The binder covers a mostly helical surface of a putative redox protein (a regulator of disulfide bond formation) from Hyphomicrobiales. The site combines exposed hydrophobic side chains with a cysteine-proline loop and several charged residues, and an 85-residue minibinder lays two helices across it.

Target sequence: MNFDAELDTLGLQCPLPVLKARKRLGEMPAGAVLCLVSDDPLSAIDVPFFCSEAGHELLSSVTEGSAISFLIRKRP

Starting binder: SREATFRFRLSVLIGRAESLVARLEARPGEVTEDQIEELEFLVEQGERALRVATRLAGGMGPELRSNQARLRRLRAAAEAIRRAQ

Backbone model:
Amino acid sequence: MNFDAELDTLGLQCPLPVLKARKRLGEMPAGAVLCLVSDDPLSAIDVPFFCSEAGHELLSSVTEGSAISFLIRKRP
Amino acid sequence: SREATFRFRLSVLIGRAESLVARLEARPGEVTEDQIEELEFLVEQGERALRVATRLAGGMGPELRSNQARLRRLRAAAEAIRRAQ
């Protein structure tokens, strides 16, 4: 999967993965893709909710072990 | 259910904010800007989750009223901690 930036938040608990993702996406152009990596199980709830409220597109989430990798496209 | 999801999320956000407040109040000389920002975001997200859960439930029952009171105290604590810096 292609992405324009990667944000590693392993070891960080809610709200830090989403807070950091919000900041990084704010620096990115519309349509750019962020790969967010989190091992907080709450991220499975937090990230889709964040994308929905902010208008970003959640392209995918893939779980491997305890980690979830989210691909998020910044809204137009 | 979507209501159950937001009630669960609300519970986690409140609990984590309360734990963070306790830690910051125990060591006020060690409070960092990152921790204050984390607390403020927890409270903000909790307030949003409460609004969604209330709308999905069609009103505010005892559990949501209790969570609202906890969030009000957390907001006040976050403001006090920021002022102390």

All structures and binding changes here are computed rather than measured, and reflect how a structure prediction model rates each variant's interface. Each variant is one substitution on the incumbent, meaning the best design so far.

### R16->K

For binding to the target, R16->K is predicted to be strongly beneficial. On binder helix 1, R16 lies against target Q13 and C14 and forms a salt bridge with target D40. Lysine keeps only the C14 contact, although later models also show it hydrogen bonding to that residue's backbone. A compact amine may suit this loop better than a broad guanidinium, even at the cost of a salt bridge. K16 is carried forward.

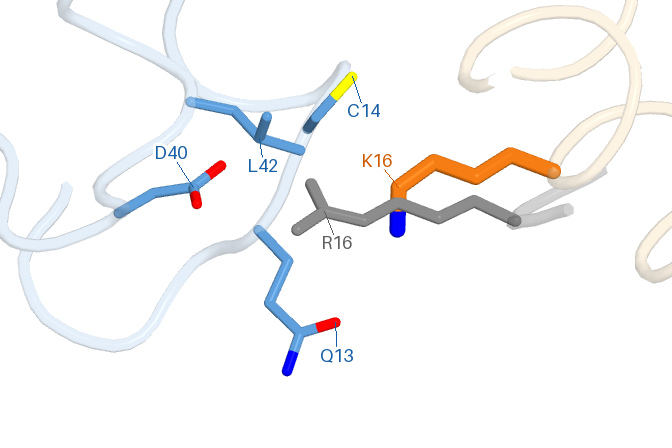
R16->K beside target Q13, C14, D40 and L42, with the old side chain gray, the new one orange and target residues blue. Each close-up shows one of several predicted models, with close polar atoms joined by dashes; the description keeps to bonds found in a majority of the models.

### R9->L

With R9->L installed, the design is expected to be a superior binder. R9, on helix 1, rests against target I45 and F49 and pairs with target D46. Leucine gives up the salt bridge but holds both hydrophobic contacts, plausibly covering the patch without the cost of partly burying a charge. L9 joins the incumbent.

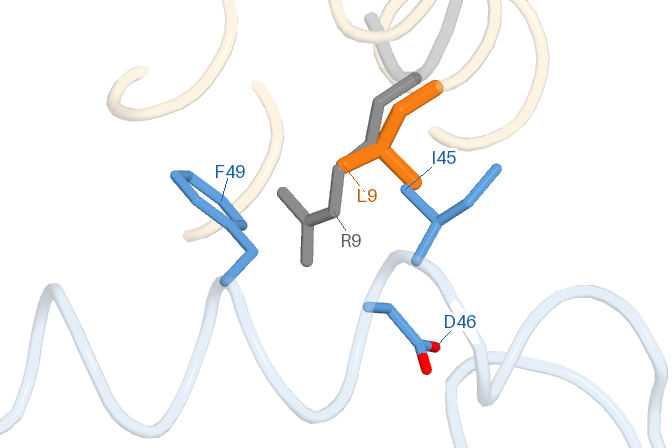
R9->L with target I45, D46 and F49.

### E37->I

E37->I likely disfavors complex formation, and by a wide margin. On binder helix 2, E37 makes a salt bridge with target K23, which isoleucine cannot supply. The variant has no reliable placement on the target, so blaming the missing charge pair is an inference. E37 stays.

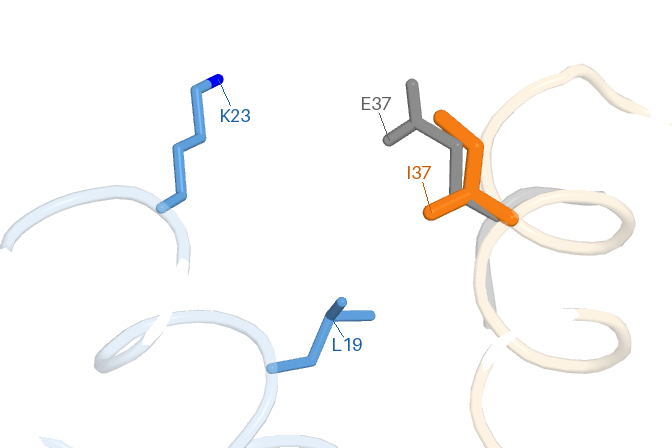
E37->I near target L19 and K23.

### L42->Y

Judged against the incumbent, the L42->Y variant's predicted hold on the target is far looser. Binder L42, on helix 2, sits against target P15, whereas the tyrosine variant settles into no trustworthy binding mode. A large ring with a hydroxyl may simply not fit beside the proline. Leucine is retained.

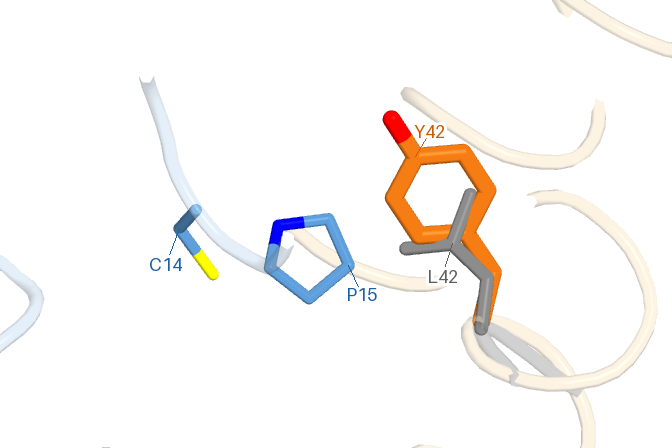
L42->Y next to target C14 and P15.

### K16->M

The complex with the binder bearing K16->M is likely much looser than with the incumbent. K16 touches target C14 and donates a hydrogen bond to its backbone. Methionine has similar reach but no charge or donor group, and the model cannot dock the variant with confidence. This suggests that the amine itself matters, and K16 stays.

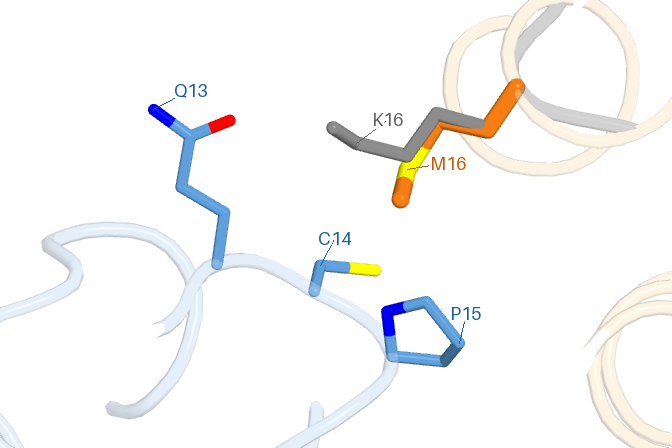
K16->M laid onto the incumbent's pose, with target Q13, C14 and P15.

### L42->I

Predicted binding under L42->I is severely impaired. Isoleucine still meets target P15, but binder E38 loses its contact with that proline. Moving the branch closer to the backbone may disturb the local fit, though the contact change is small for so large an effect. The incumbent stands.

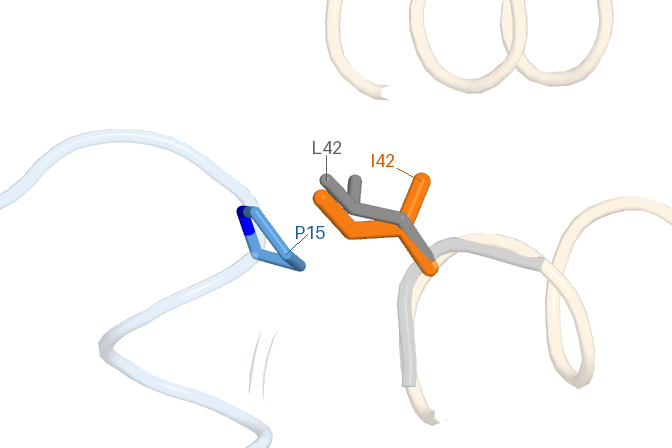
L42->I against target P15.

### D34->A

D34->A is predicted to be highly detrimental to binding. D34, early in binder helix 2, only grazes target K23, yet the alanine variant cannot be placed reliably. The contacts do not explain this. Longer-range attraction to the lysine, or stabilization of the helix's first turn, could be involved. D34 is kept.

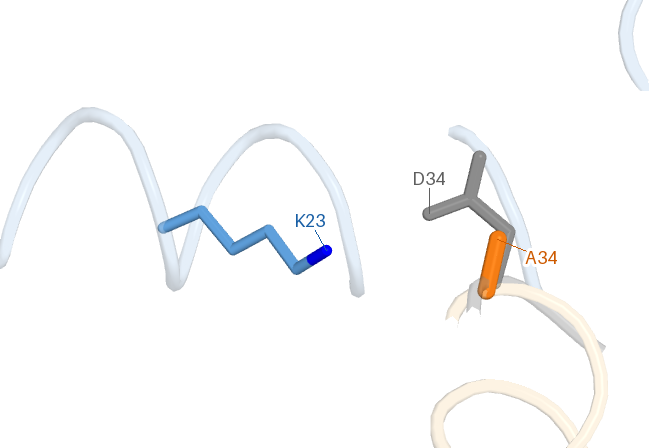
D34->A laid onto the incumbent's pose, with target K23.

### F6->L

With F6->L in place, the model predicts a far superior binder. Both side chains reach from helix 1 to target F49, and with leucine here, binder L9 gains a contact with target D46. The smaller residue perhaps lets the helix settle more snugly. L6 is carried forward alongside L9 and K16.

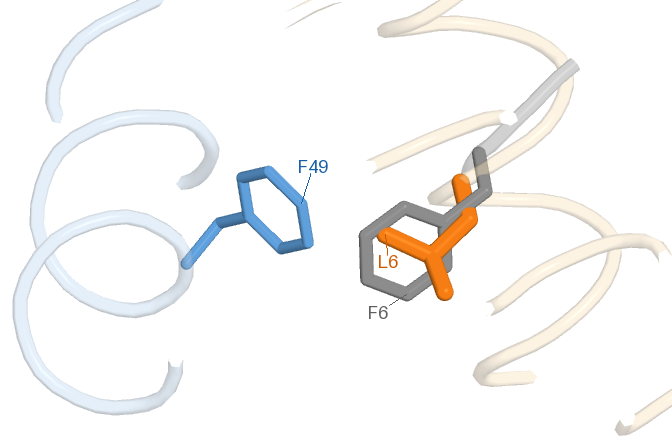
F6->L beside target F49.

### A49->F

A49->F likely weighs heavily against complex formation. Binder A49, on helix 2, touches target F49 (the shared number is a coincidence). The new ring touches it too, but binder L9 loses target F49 and binder V12 loses target L42. The added bulk seems to displace helix 1 from its patch, and alanine stays.

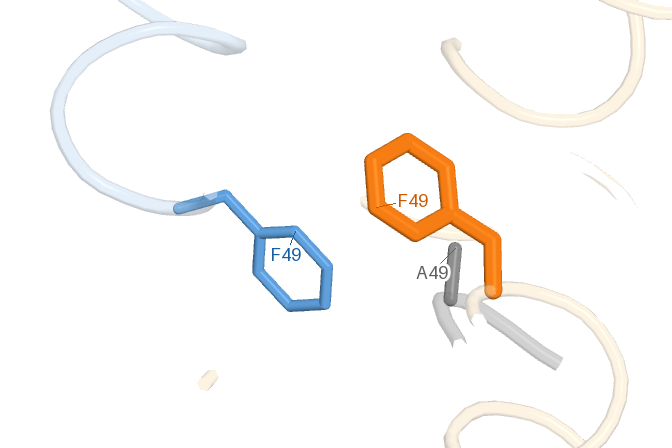
Binder A49->F facing target F49.

### F41->V

The F41->V variant's modelled hold is about as firm as the incumbent's. From helix 2, F41 spans target P15, V18, L19 and R22, and valine reaches all but V18. Elsewhere, binder L9 picks up target L42 as binder F8 loses it, and binder V52 meets target F49. These shifts may offset the smaller side chain. With no clear gain, F41 remains.

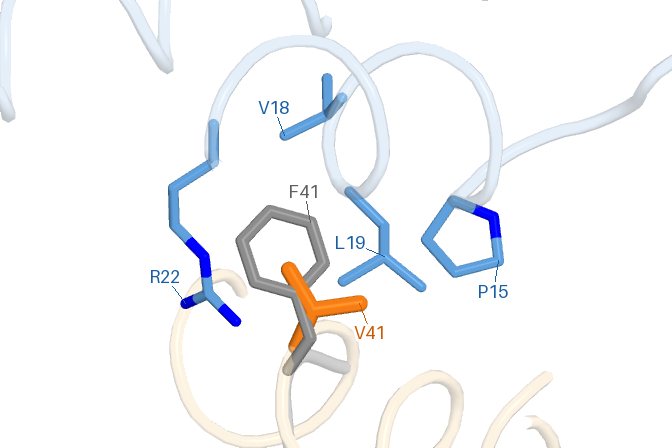
F41->V among target P15, V18, L19 and R22.

### T5->V

The complex carrying T5->V is likely little different from the incumbent's. Threonine and valine have nearly the same shape, and either one contacts target I45 from helix 1. The hydroxyl appears to contribute little. T5 is left in place.

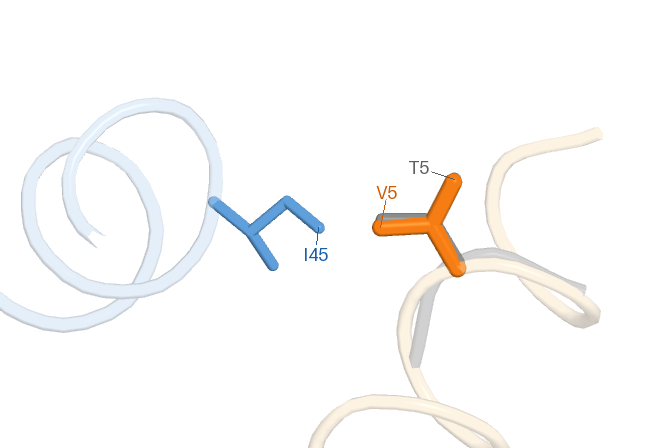
T5->V next to target I45.

### F41->G

Under F41->G, computed binding is greatly impaired. The ring's packing across target P15, V18, L19 and R22 shrinks to a faint touch on L19. Binder E37 and E44 lose their salt bridges to target K23 and R22, and binder R48 leaves target E53 and approaches the like-charged R22. New contacts from binder R2 to target S52 and binder V52 to target F49 evidently do not compensate. Since valine is tolerated, the position probably needs some hydrophobic bulk, and glycine may also weaken the helix. F41 stays.

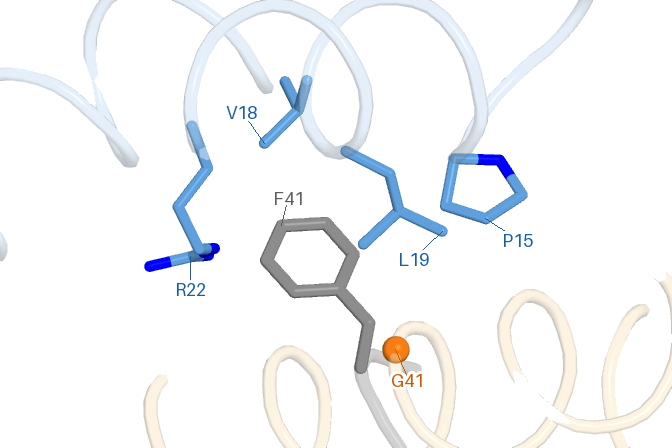
F41->G with target P15, V18, L19 and R22.

### L42->E

For target binding, L42->E is expected to be very detrimental. Glutamate still lies against target P15, while binder R48 loses its contact with target E53. A carboxylate is presumably costly to strip of water beside a nonpolar proline ring. The incumbent keeps leucine.

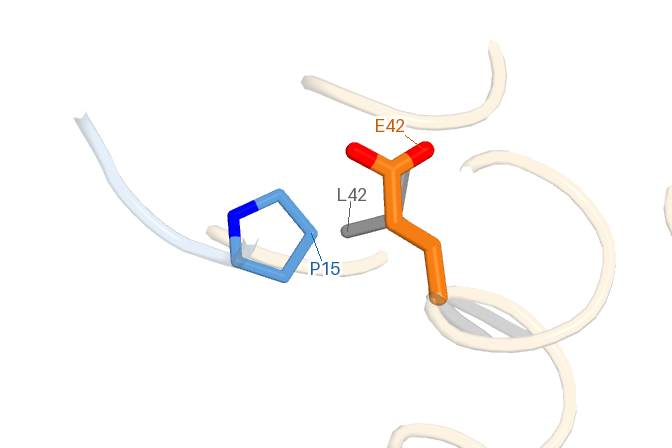
L42->E beside target P15.

### R48->V

With R48->V installed, the design is predicted to be a roughly equivalent binder. R48, on helix 2, forms a salt bridge with target E53 in the starting design, but in the incumbent it simply leans on target F49 and E53. Valine makes both contacts, so the charge looks dispensable. The substitution is not adopted.

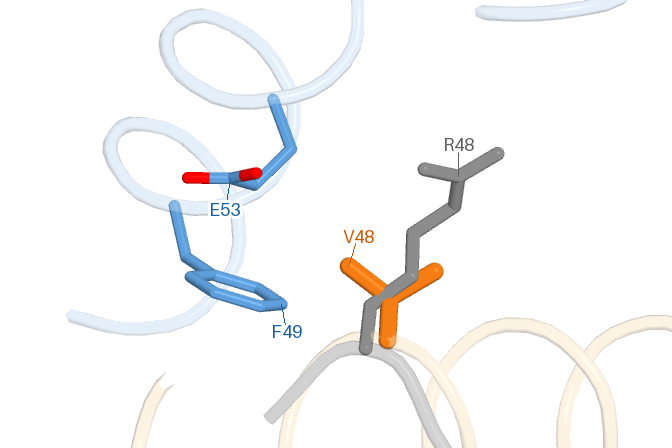
R48->V with target F49 and E53.

### L42->F

L42->F likely disfavors complex formation strongly. Phenylalanine contacts target P15 just as leucine does, so the contacts alone give no explanation. Together with the tyrosine result, it suggests that an aromatic ring is the wrong shape here, hydroxyl or not. Binder L42 stays.

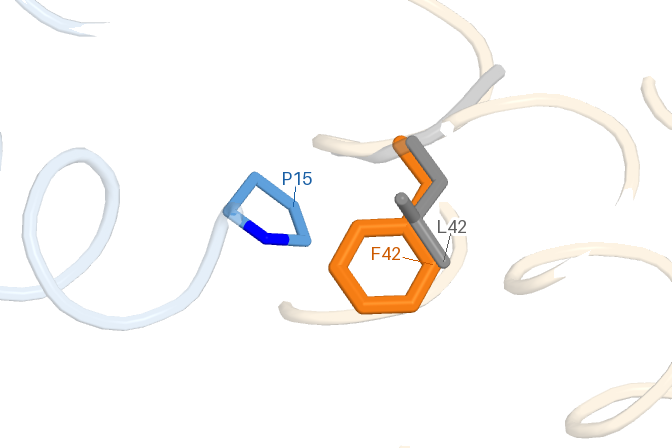
L42->F against target P15.

### E38->Q

Against the incumbent, the E38->Q variant's computed hold is much looser. E38, on helix 2, nestles against target P15 and L16, and with glutamine the binder's placement becomes uncertain. The two side chains are nearly the same size, which points to charge or hydrogen bonding, although E38 shows no salt bridge to confirm it. E38 is retained.

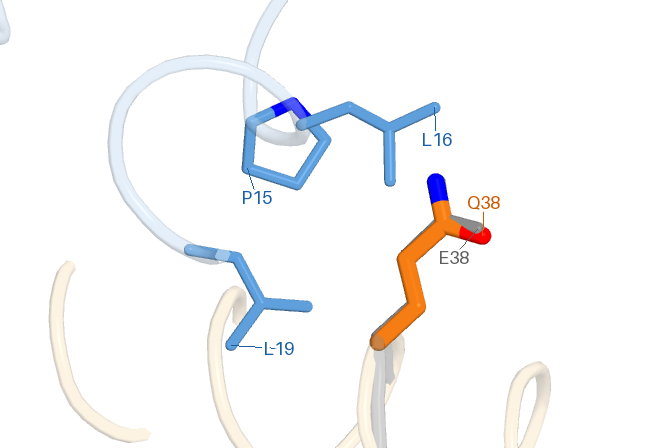
E38->Q laid onto the incumbent's pose, with target P15, L16 and L19.

### F41->W

The complex bearing F41->W is likely about as tight as the incumbent's. Tryptophan keeps target P15, V18, L19 and R22 and extends to target F50, but binder E44 loses its salt bridge with target R22. Gain and loss may cancel, and F41 remains.

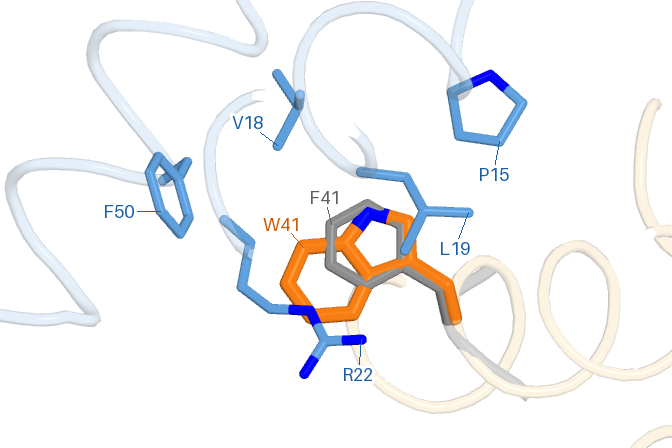
F41->W among target P15, V18, L19, R22 and F50.

### What the target wants

The best design carries F6->L, R9->L and R16->K. It is predicted to bind far better than the start, with a confidently modelled interface.

Final binder: SREATLRFLLSVLIGKAESLVARLEARPGEVTEDQIEELEFLVEQGERALRVATRLAGGMGPELRSNQARLRRLRAAAEAIRRAQ

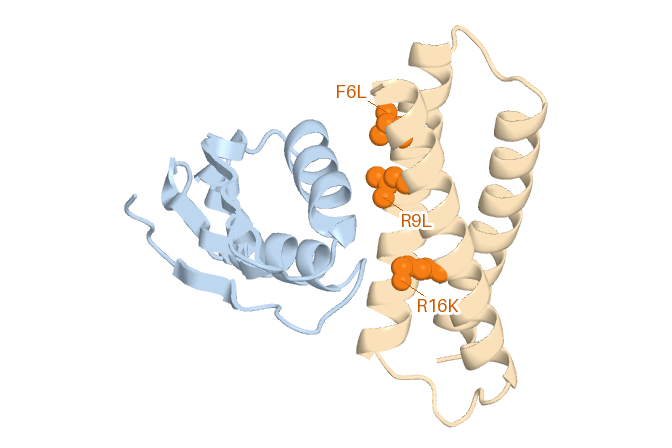
The final complex, with the target pale blue, the binder pale orange and side chains that differ from the start as orange spheres.

On helix 1, the predictions favor moderately sized hydrophobic side chains over target L42, I45 and F49. Leucine suits binder positions 6 and 9, supported by F8, V12 and either threonine or valine at 5. At position 16 they prefer lysine, which can hydrogen bond to the target C14 backbone, to arginine or methionine.

On helix 2, they favor keeping the acidic D34, E37 and E38 toward target K23, P15 and L16. Binder position 42 is strict, with leucine far ahead of isoleucine, phenylalanine, tyrosine and glutamate against target P15. Position 41 is more forgiving and accepts valine, phenylalanine or tryptophan, while 48 takes arginine or valine. The changes to avoid, by these predictions, are neutralizing any of those three acidic residues, removing the side chain at 41, and putting a bulky ring at binder position 49.